# Designing a nanobody against a Paenibacillus glutaredoxin domain-containing protein

The target is a glutaredoxin domain-containing protein from Paenibacillus.

Target sequence: MLNEVLIYTKSNCIFCQKIKEWMGENKINFTDIDITNINDLKLLREIKGVPYTIIKRSGKETVICGFNPNKLRETLL

Starting nanobody, numbered sequentially along the chain: QVQLQESGGGLVAAGGSLRLSCAASGNISGILSVGWYRQAPGKERELVASIDFDDITYYADSVKGRFTISRDNAKNTVYLAMASLKPEDTAVYYCAAAESLFDEFGVKDSSLWDYWGQGTQVTVSS

Predicted complex (target, then binder):
Amino acid sequence: MLNEVLIYTKSNCIFCQKIKEWMGENKINFTDIDITNINDLKLLREIKGVPYTIIKRSGKETVICGFNPNKLRETLL
Amino acid sequence: QVQLQESGGGLVAAGGSLRLSCAASGNISGILSVGWYRQAPGKERELVASIDFDDITYYADSVKGRFTISRDNAKNTVYLAMASLKPEDTAVYYCAAAESLFDEFGVKDSSLWDYWGQGTQVTVSS
């Protein structure tokens, strides 16, 4: 099963920059979605802050709010 | 395991000052954010101030300009300096810590914080 990693971000977000650097260092592919481009109001209400990472693997979904390197490692590595 | 111990609470007259301390012990190498929350009787727990590993701080509007959060890494301790105290500041103050770095919205969501102290009472008399 392929893993899908989505990262919701915004401009001028230092921790959004840090999580993307972390992903690159660990060779993890991800989709960067700027929240200012989102029209889905239900989704916008669910995003508790950025970076907001959704990891989908094997029918399971893990949500990580903020930049949490330990939980990212446990989930992706 | 991470243990957080608050100290420095007590009774103070309005207009006075207090400094709260939060000492962290245990396996603290993963801690990236520390914050102070407070809970007044009949109210929900609310963020007061937070500081992260990069020294980025957030303050609740109600305390901005009166409270200052700081940290001393050599002592694994975070401080909340409270000045110009008002009776409305009366609450149990809790130290919280997280293994995450948060933006301004994430810090306000108490469910995102991994570790909590037992709380220290601050009472401001009129």

Every structure and binding outcome described here is computed, and none has been measured.

## L112Q

The first variant, L112Q in the binder's CDR3, is predicted to weaken binding. It replaces a hydrophobic side chain with a polar amide. Neither it nor the starting design is placed reliably on the target, so no contact explains the decline. The starting design remains the incumbent, the best design so far.

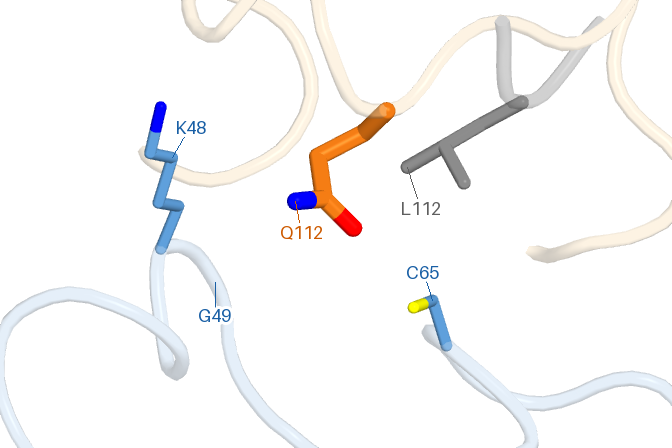
L112Q near target Lys48, Gly49 and Cys65, with the old side chain in gray, the new one in orange and target residues in blue. Throughout, dashed lines are the polar contacts of just the one model drawn; the text follows the consensus of the predictions, so the two can differ.

## D103V

For D103V, also in CDR3, the predicted effect is negative. Valine removes a negative charge and cannot hydrogen bond through its side chain, but with both poses uncertain, the cause is unclear. Asp103 stays.

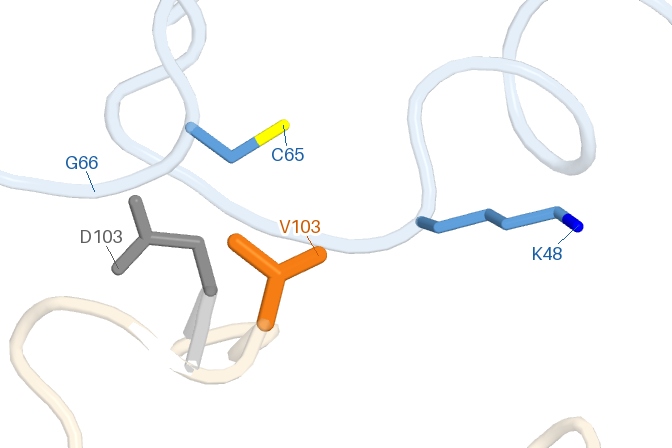
D103V near target Lys48, Cys65 and Gly66, with the old binder laid onto the new pose.

## D54N

In CDR2, D54N is predicted to diminish binding. Asparagine keeps aspartate's size while dropping its charge. Again, neither model offers a dependable interface to interpret, and the change is set aside.

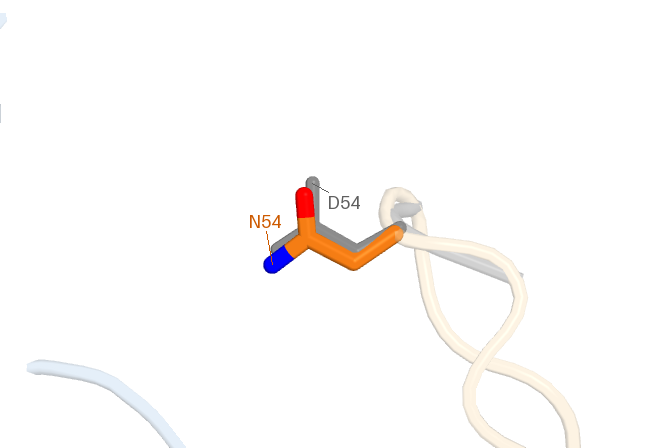
D54N with the old binder laid onto the new pose and no target residue close enough to draw.

## E99K

Reversing a CDR3 charge with E99K leaves predicted binding about the same. Glu99 has no reliable placement, whereas Lys99 grazes the target's Phe67, Asn68 and Pro69. Such light contact apparently adds little, and the incumbent stands.

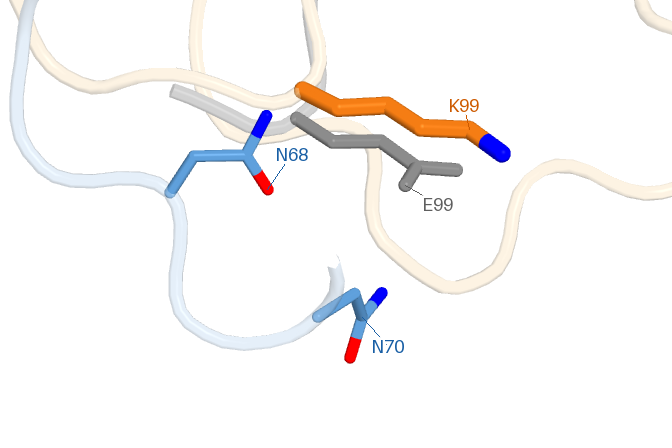
E99K beside target Asn68 and Asn70.

## E99M

The predicted effect of E99M is likewise neutral. The flexible, uncharged methionine brushes target Phe67, Asn68, Pro69 and Asn70 without packing firmly. Since neither a positive nor a nonpolar side chain helps, the charge here does not seem to be the limitation. Glu99 is retained.

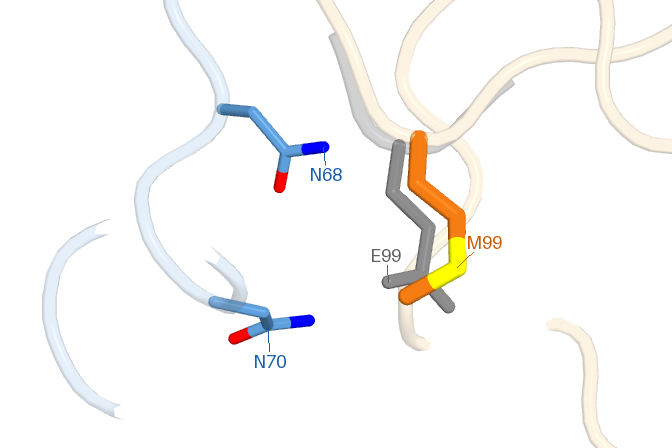
E99M beside target Asn68 and Asn70.

## D54E

D54E makes no appreciable difference to predicted binding. It keeps the negative charge in CDR2 and extends it by a methylene group, yet the pose is as uncertain as before. The change is not adopted.

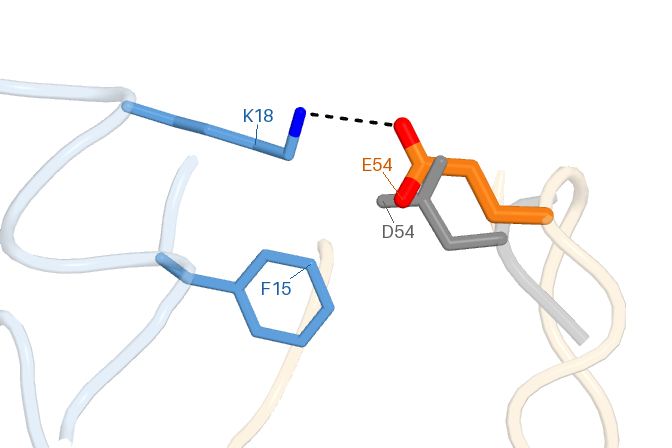
D54E near target Phe15 and Lys18.

## S100Y

Binding is predicted to weaken with S100Y. A bulky aromatic ring replaces a small hydroxyl-bearing side chain in CDR3. Crowding is conceivable, but neither model is settled enough to show it. The starting design is still the incumbent.

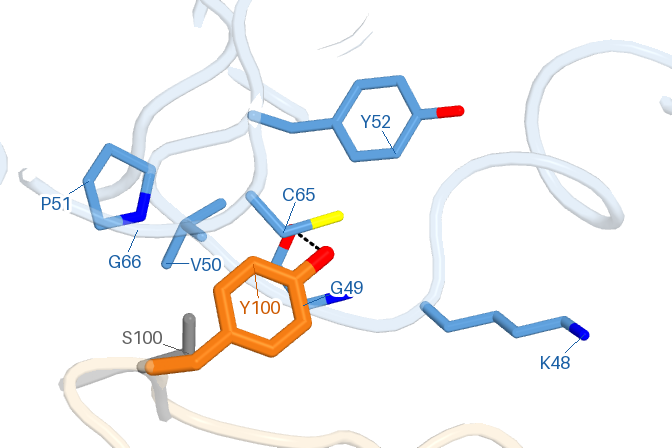
S100Y near target Lys48 to Tyr52, Cys65 and Gly66, with the old binder laid onto the new pose.

## F102W

F102W, in CDR3, is predicted to boost binding greatly. With Phe102 the nanobody has no dependable pose. Trp102 lies against target Cys65 and Gly66 and forms a hydrogen bond to the backbone of Cys65.

Tryptophan offers a broader ring than phenylalanine, plus an NH donor. Glycine has no side chain, so the backbone around Gly66 is accessible to a flat ring. Packing and hydrogen bonding together plausibly anchor the loop, and this variant becomes the incumbent.

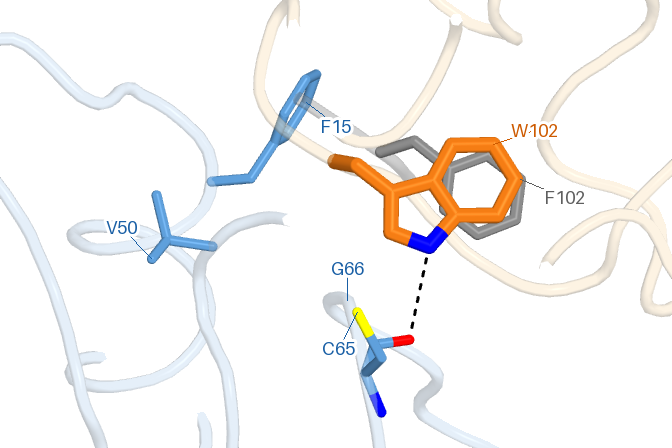
F102W among target Phe15, Val50, Cys65 and Gly66.

## G106A

On the new incumbent, the predicted effect of G106A is strongly negative. Gly106 in CDR3 only skims target Lys48 and Gly49, yet with alanine the binder loses its defined pose. The added methyl group may not fit, or the loop may need a backbone conformation that favors glycine. Gly106 is kept.

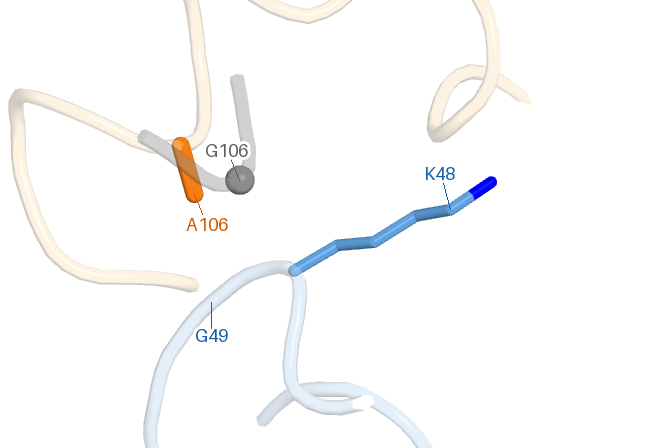
G106A next to target Lys48 and Gly49.

## F105Q

F105Q is predicted to strengthen binding. The CDR3 phenylalanine makes only glancing contact with target Lys10 and Lys48. Glutamine packs against Lys48 and hydrogen bonds to the backbone of Ile47 and Lys48.

This target loop seems to offer polar backbone groups that an amide can satisfy and a phenyl ring cannot. The gain comes despite the loss of a salt bridge between binder Glu104 and target Lys10. The incumbent now carries F102W/F105Q.

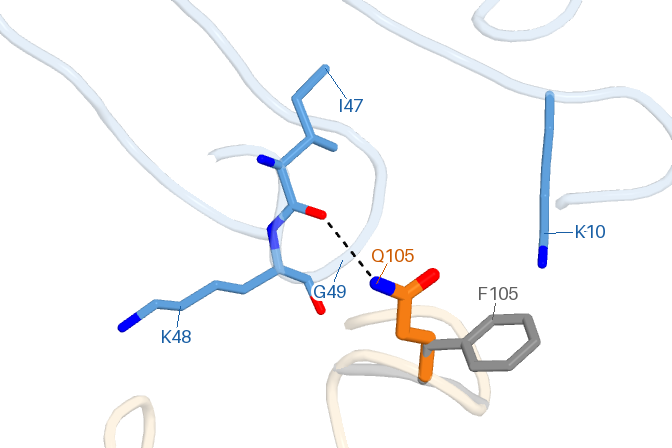
F105Q with target Lys10, Ile47, Lys48 and Gly49.

## D109Y

With D109Y, binding is predicted to diminish sharply. Asp109 in CDR3 rests against target Lys48, while the tyrosine variant has no trustworthy placement. A small acidic residue probably suits the neighboring positive charge, although no salt bridge is modelled, and the large ring may also disturb the loop. Asp109 remains.

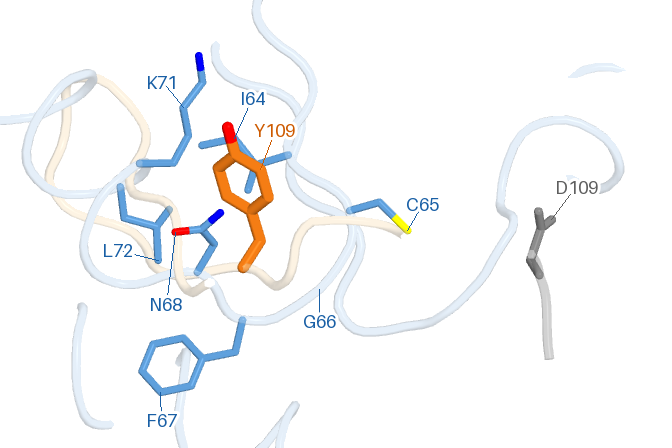
D109Y near target Ile64 to Asn68, Lys71 and Leu72, with the variant laid onto the earlier design's pose.

## L112F

L112F is predicted to weaken binding severely. Leu112 packs against target Lys48 and Cys65, and with phenylalanine the pose becomes uncertain. Glutamine also fared worse here, in the starting design, which suggests that the site needs both leucine's nonpolar character and its shape. The incumbent is unchanged.

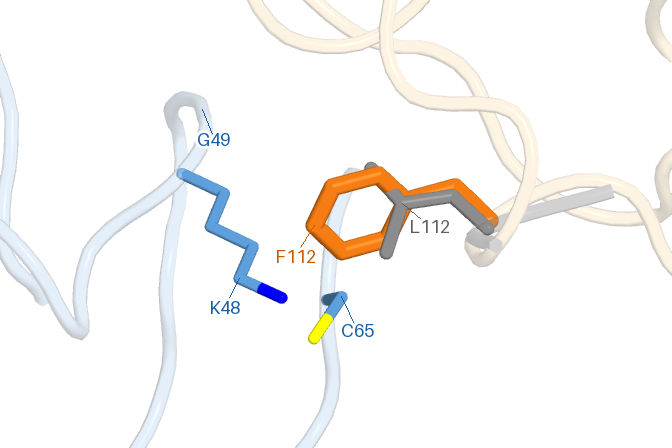
L112F beside target Lys48, Gly49 and Cys65.

## E99L

The predicted effect of E99L is negative. Glu99 in the incumbent lightly touches target Phe67, Asn68, Pro69 and Asn70, whereas leucine grazes just Phe67 and Asn68. These faint contacts do not clearly explain the decline. Lysine and methionine were neutral in the starting design, so charge loss alone is an unconvincing reason. Glu99 stays.

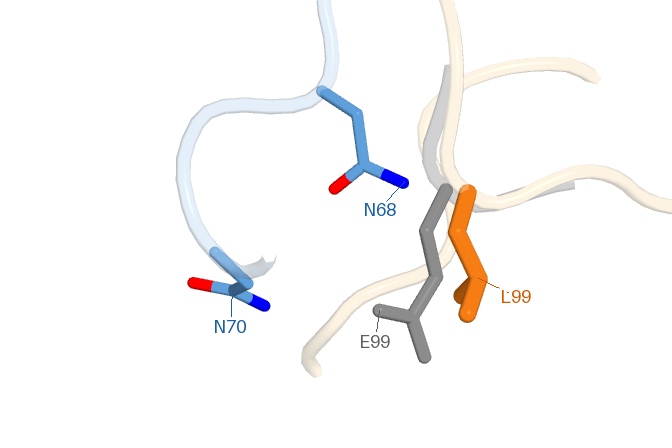
E99L beside target Asn68 and Asn70.

## Q105L

Q105L is predicted to diminish binding substantially. Leucine gives up glutamine's hydrogen bonds to the backbone of target Ile47 and Lys48, and only slight contact with Lys48 survives. Both phenylalanine and leucine fall short of glutamine, supporting the inference that this position needs hydrogen bonding more than hydrophobic bulk. Gln105 is retained.

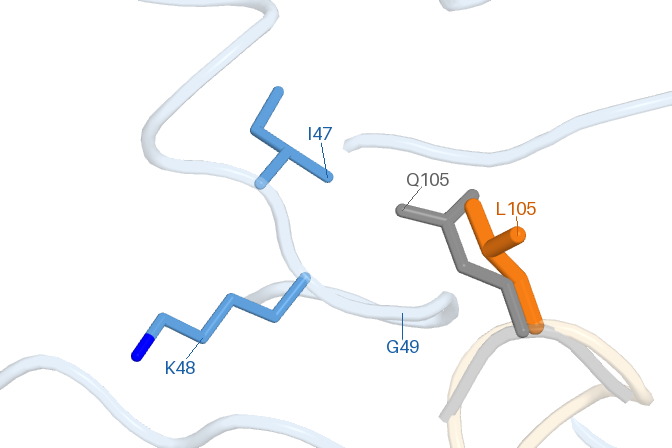
Q105L against target Ile47, Lys48 and Gly49.

## D54F

D54F is predicted to boost binding. Asp54 scarcely reaches target Lys18, whereas Phe54 packs against both Phe15 and Lys18 on a target helix. Nearby, binder Ile56 gains contact with Phe15.

The ring probably suits the aromatic surface of Phe15 and the hydrocarbon stretch of Lys18. The polar asparagine and glutamate, tried in the starting design, brought no benefit here. D54F joins F102W/F105Q in the incumbent.

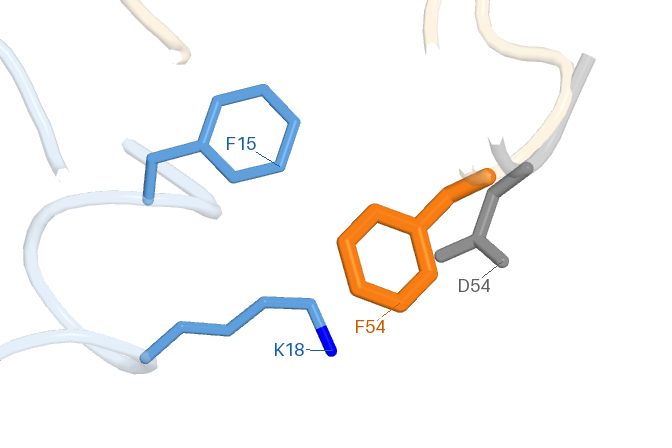
D54F against target Phe15 and Lys18.

## F54I

For F54I, the predicted effect is negative. Isoleucine still packs against target Phe15 but loses contact with Lys18. Being hydrophobic is apparently only part of the requirement, as the shorter, branched side chain does not span both residues. Phe54 is kept.

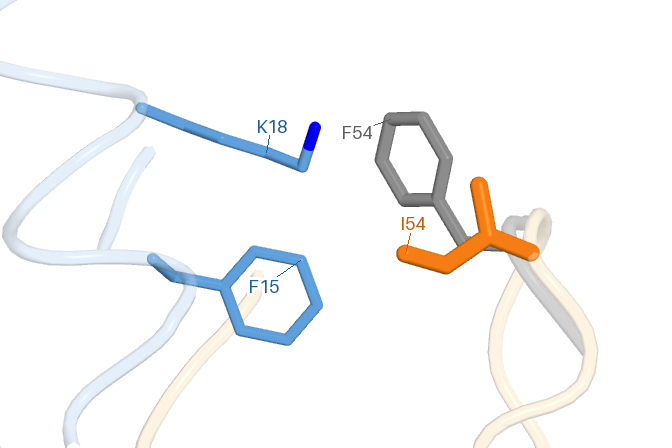
F54I against target Phe15 and Lys18.

## The final design

The best design overall carries D54F/F102W/F105Q. It is predicted to bind far better than the starting nanobody, and its interface is modelled with confidence.

Final sequence: QVQLQESGGGLVAAGGSLRLSCAASGNISGILSVGWYRQAPGKERELVASIDFFDITYYADSVKGRFTISRDNAKNTVYLAMASLKPEDTAVYYCAAAESLWDEQGVKDSSLWDYWGQGTQVTVSS

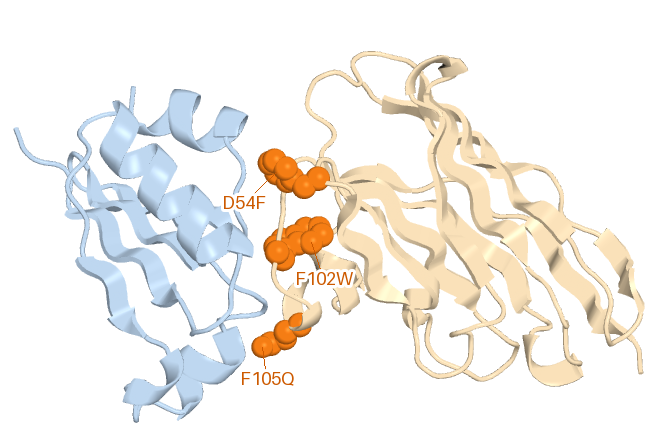
The whole final complex, with the target in pale blue, the binder in pale orange and the side chains changed by D54F/F102W/F105Q as orange spheres.

## What this target wants from a binder

The predictions favor an interface carried mainly by CDR3, whose polar groups engage the target's exposed backbone. At binder position 102, they favor tryptophan, which covers target Cys65 and Gly66 and hydrogen bonds to the Cys65 backbone. At 105, they favor glutamine's amide for the backbone of target Ile47 and Lys48.

Unchanged CDR3 residues complete this arrangement in the final model. Binder Ser100 hydrogen bonds to target Asn68, while binder Leu101 packs against target Phe15 and Phe67 and pairs with the Phe67 backbone. Binder Asp103 forms a salt bridge with target Lys10 and hydrogen bonds to the backbone of target Val50. Around target Lys48, the binder supplies packing from Asp109 and Leu112 and a hydrogen bond from Ser111.

On the target helix bearing Ile14, Phe15 and Lys18, the predictions favor nonpolar packing from CDR2. An aromatic ring at binder position 54 reaches both Phe15 and Lys18, supported by binder Asp52 and Ile56 against Phe15. In CDR1, binder Leu32 adds contact with target Pro69.

The predictions disfavor replacing Gly106 even with alanine, putting bulky rings at 100, 109 or 112, and using nonpolar side chains at 103 or 105. They also disfavor glutamine at 112, although the evidence for that change and for positions 100 and 103 comes from uncertain poses. Position 99 touches the target only lightly, and none of the changes tried there is predicted to help.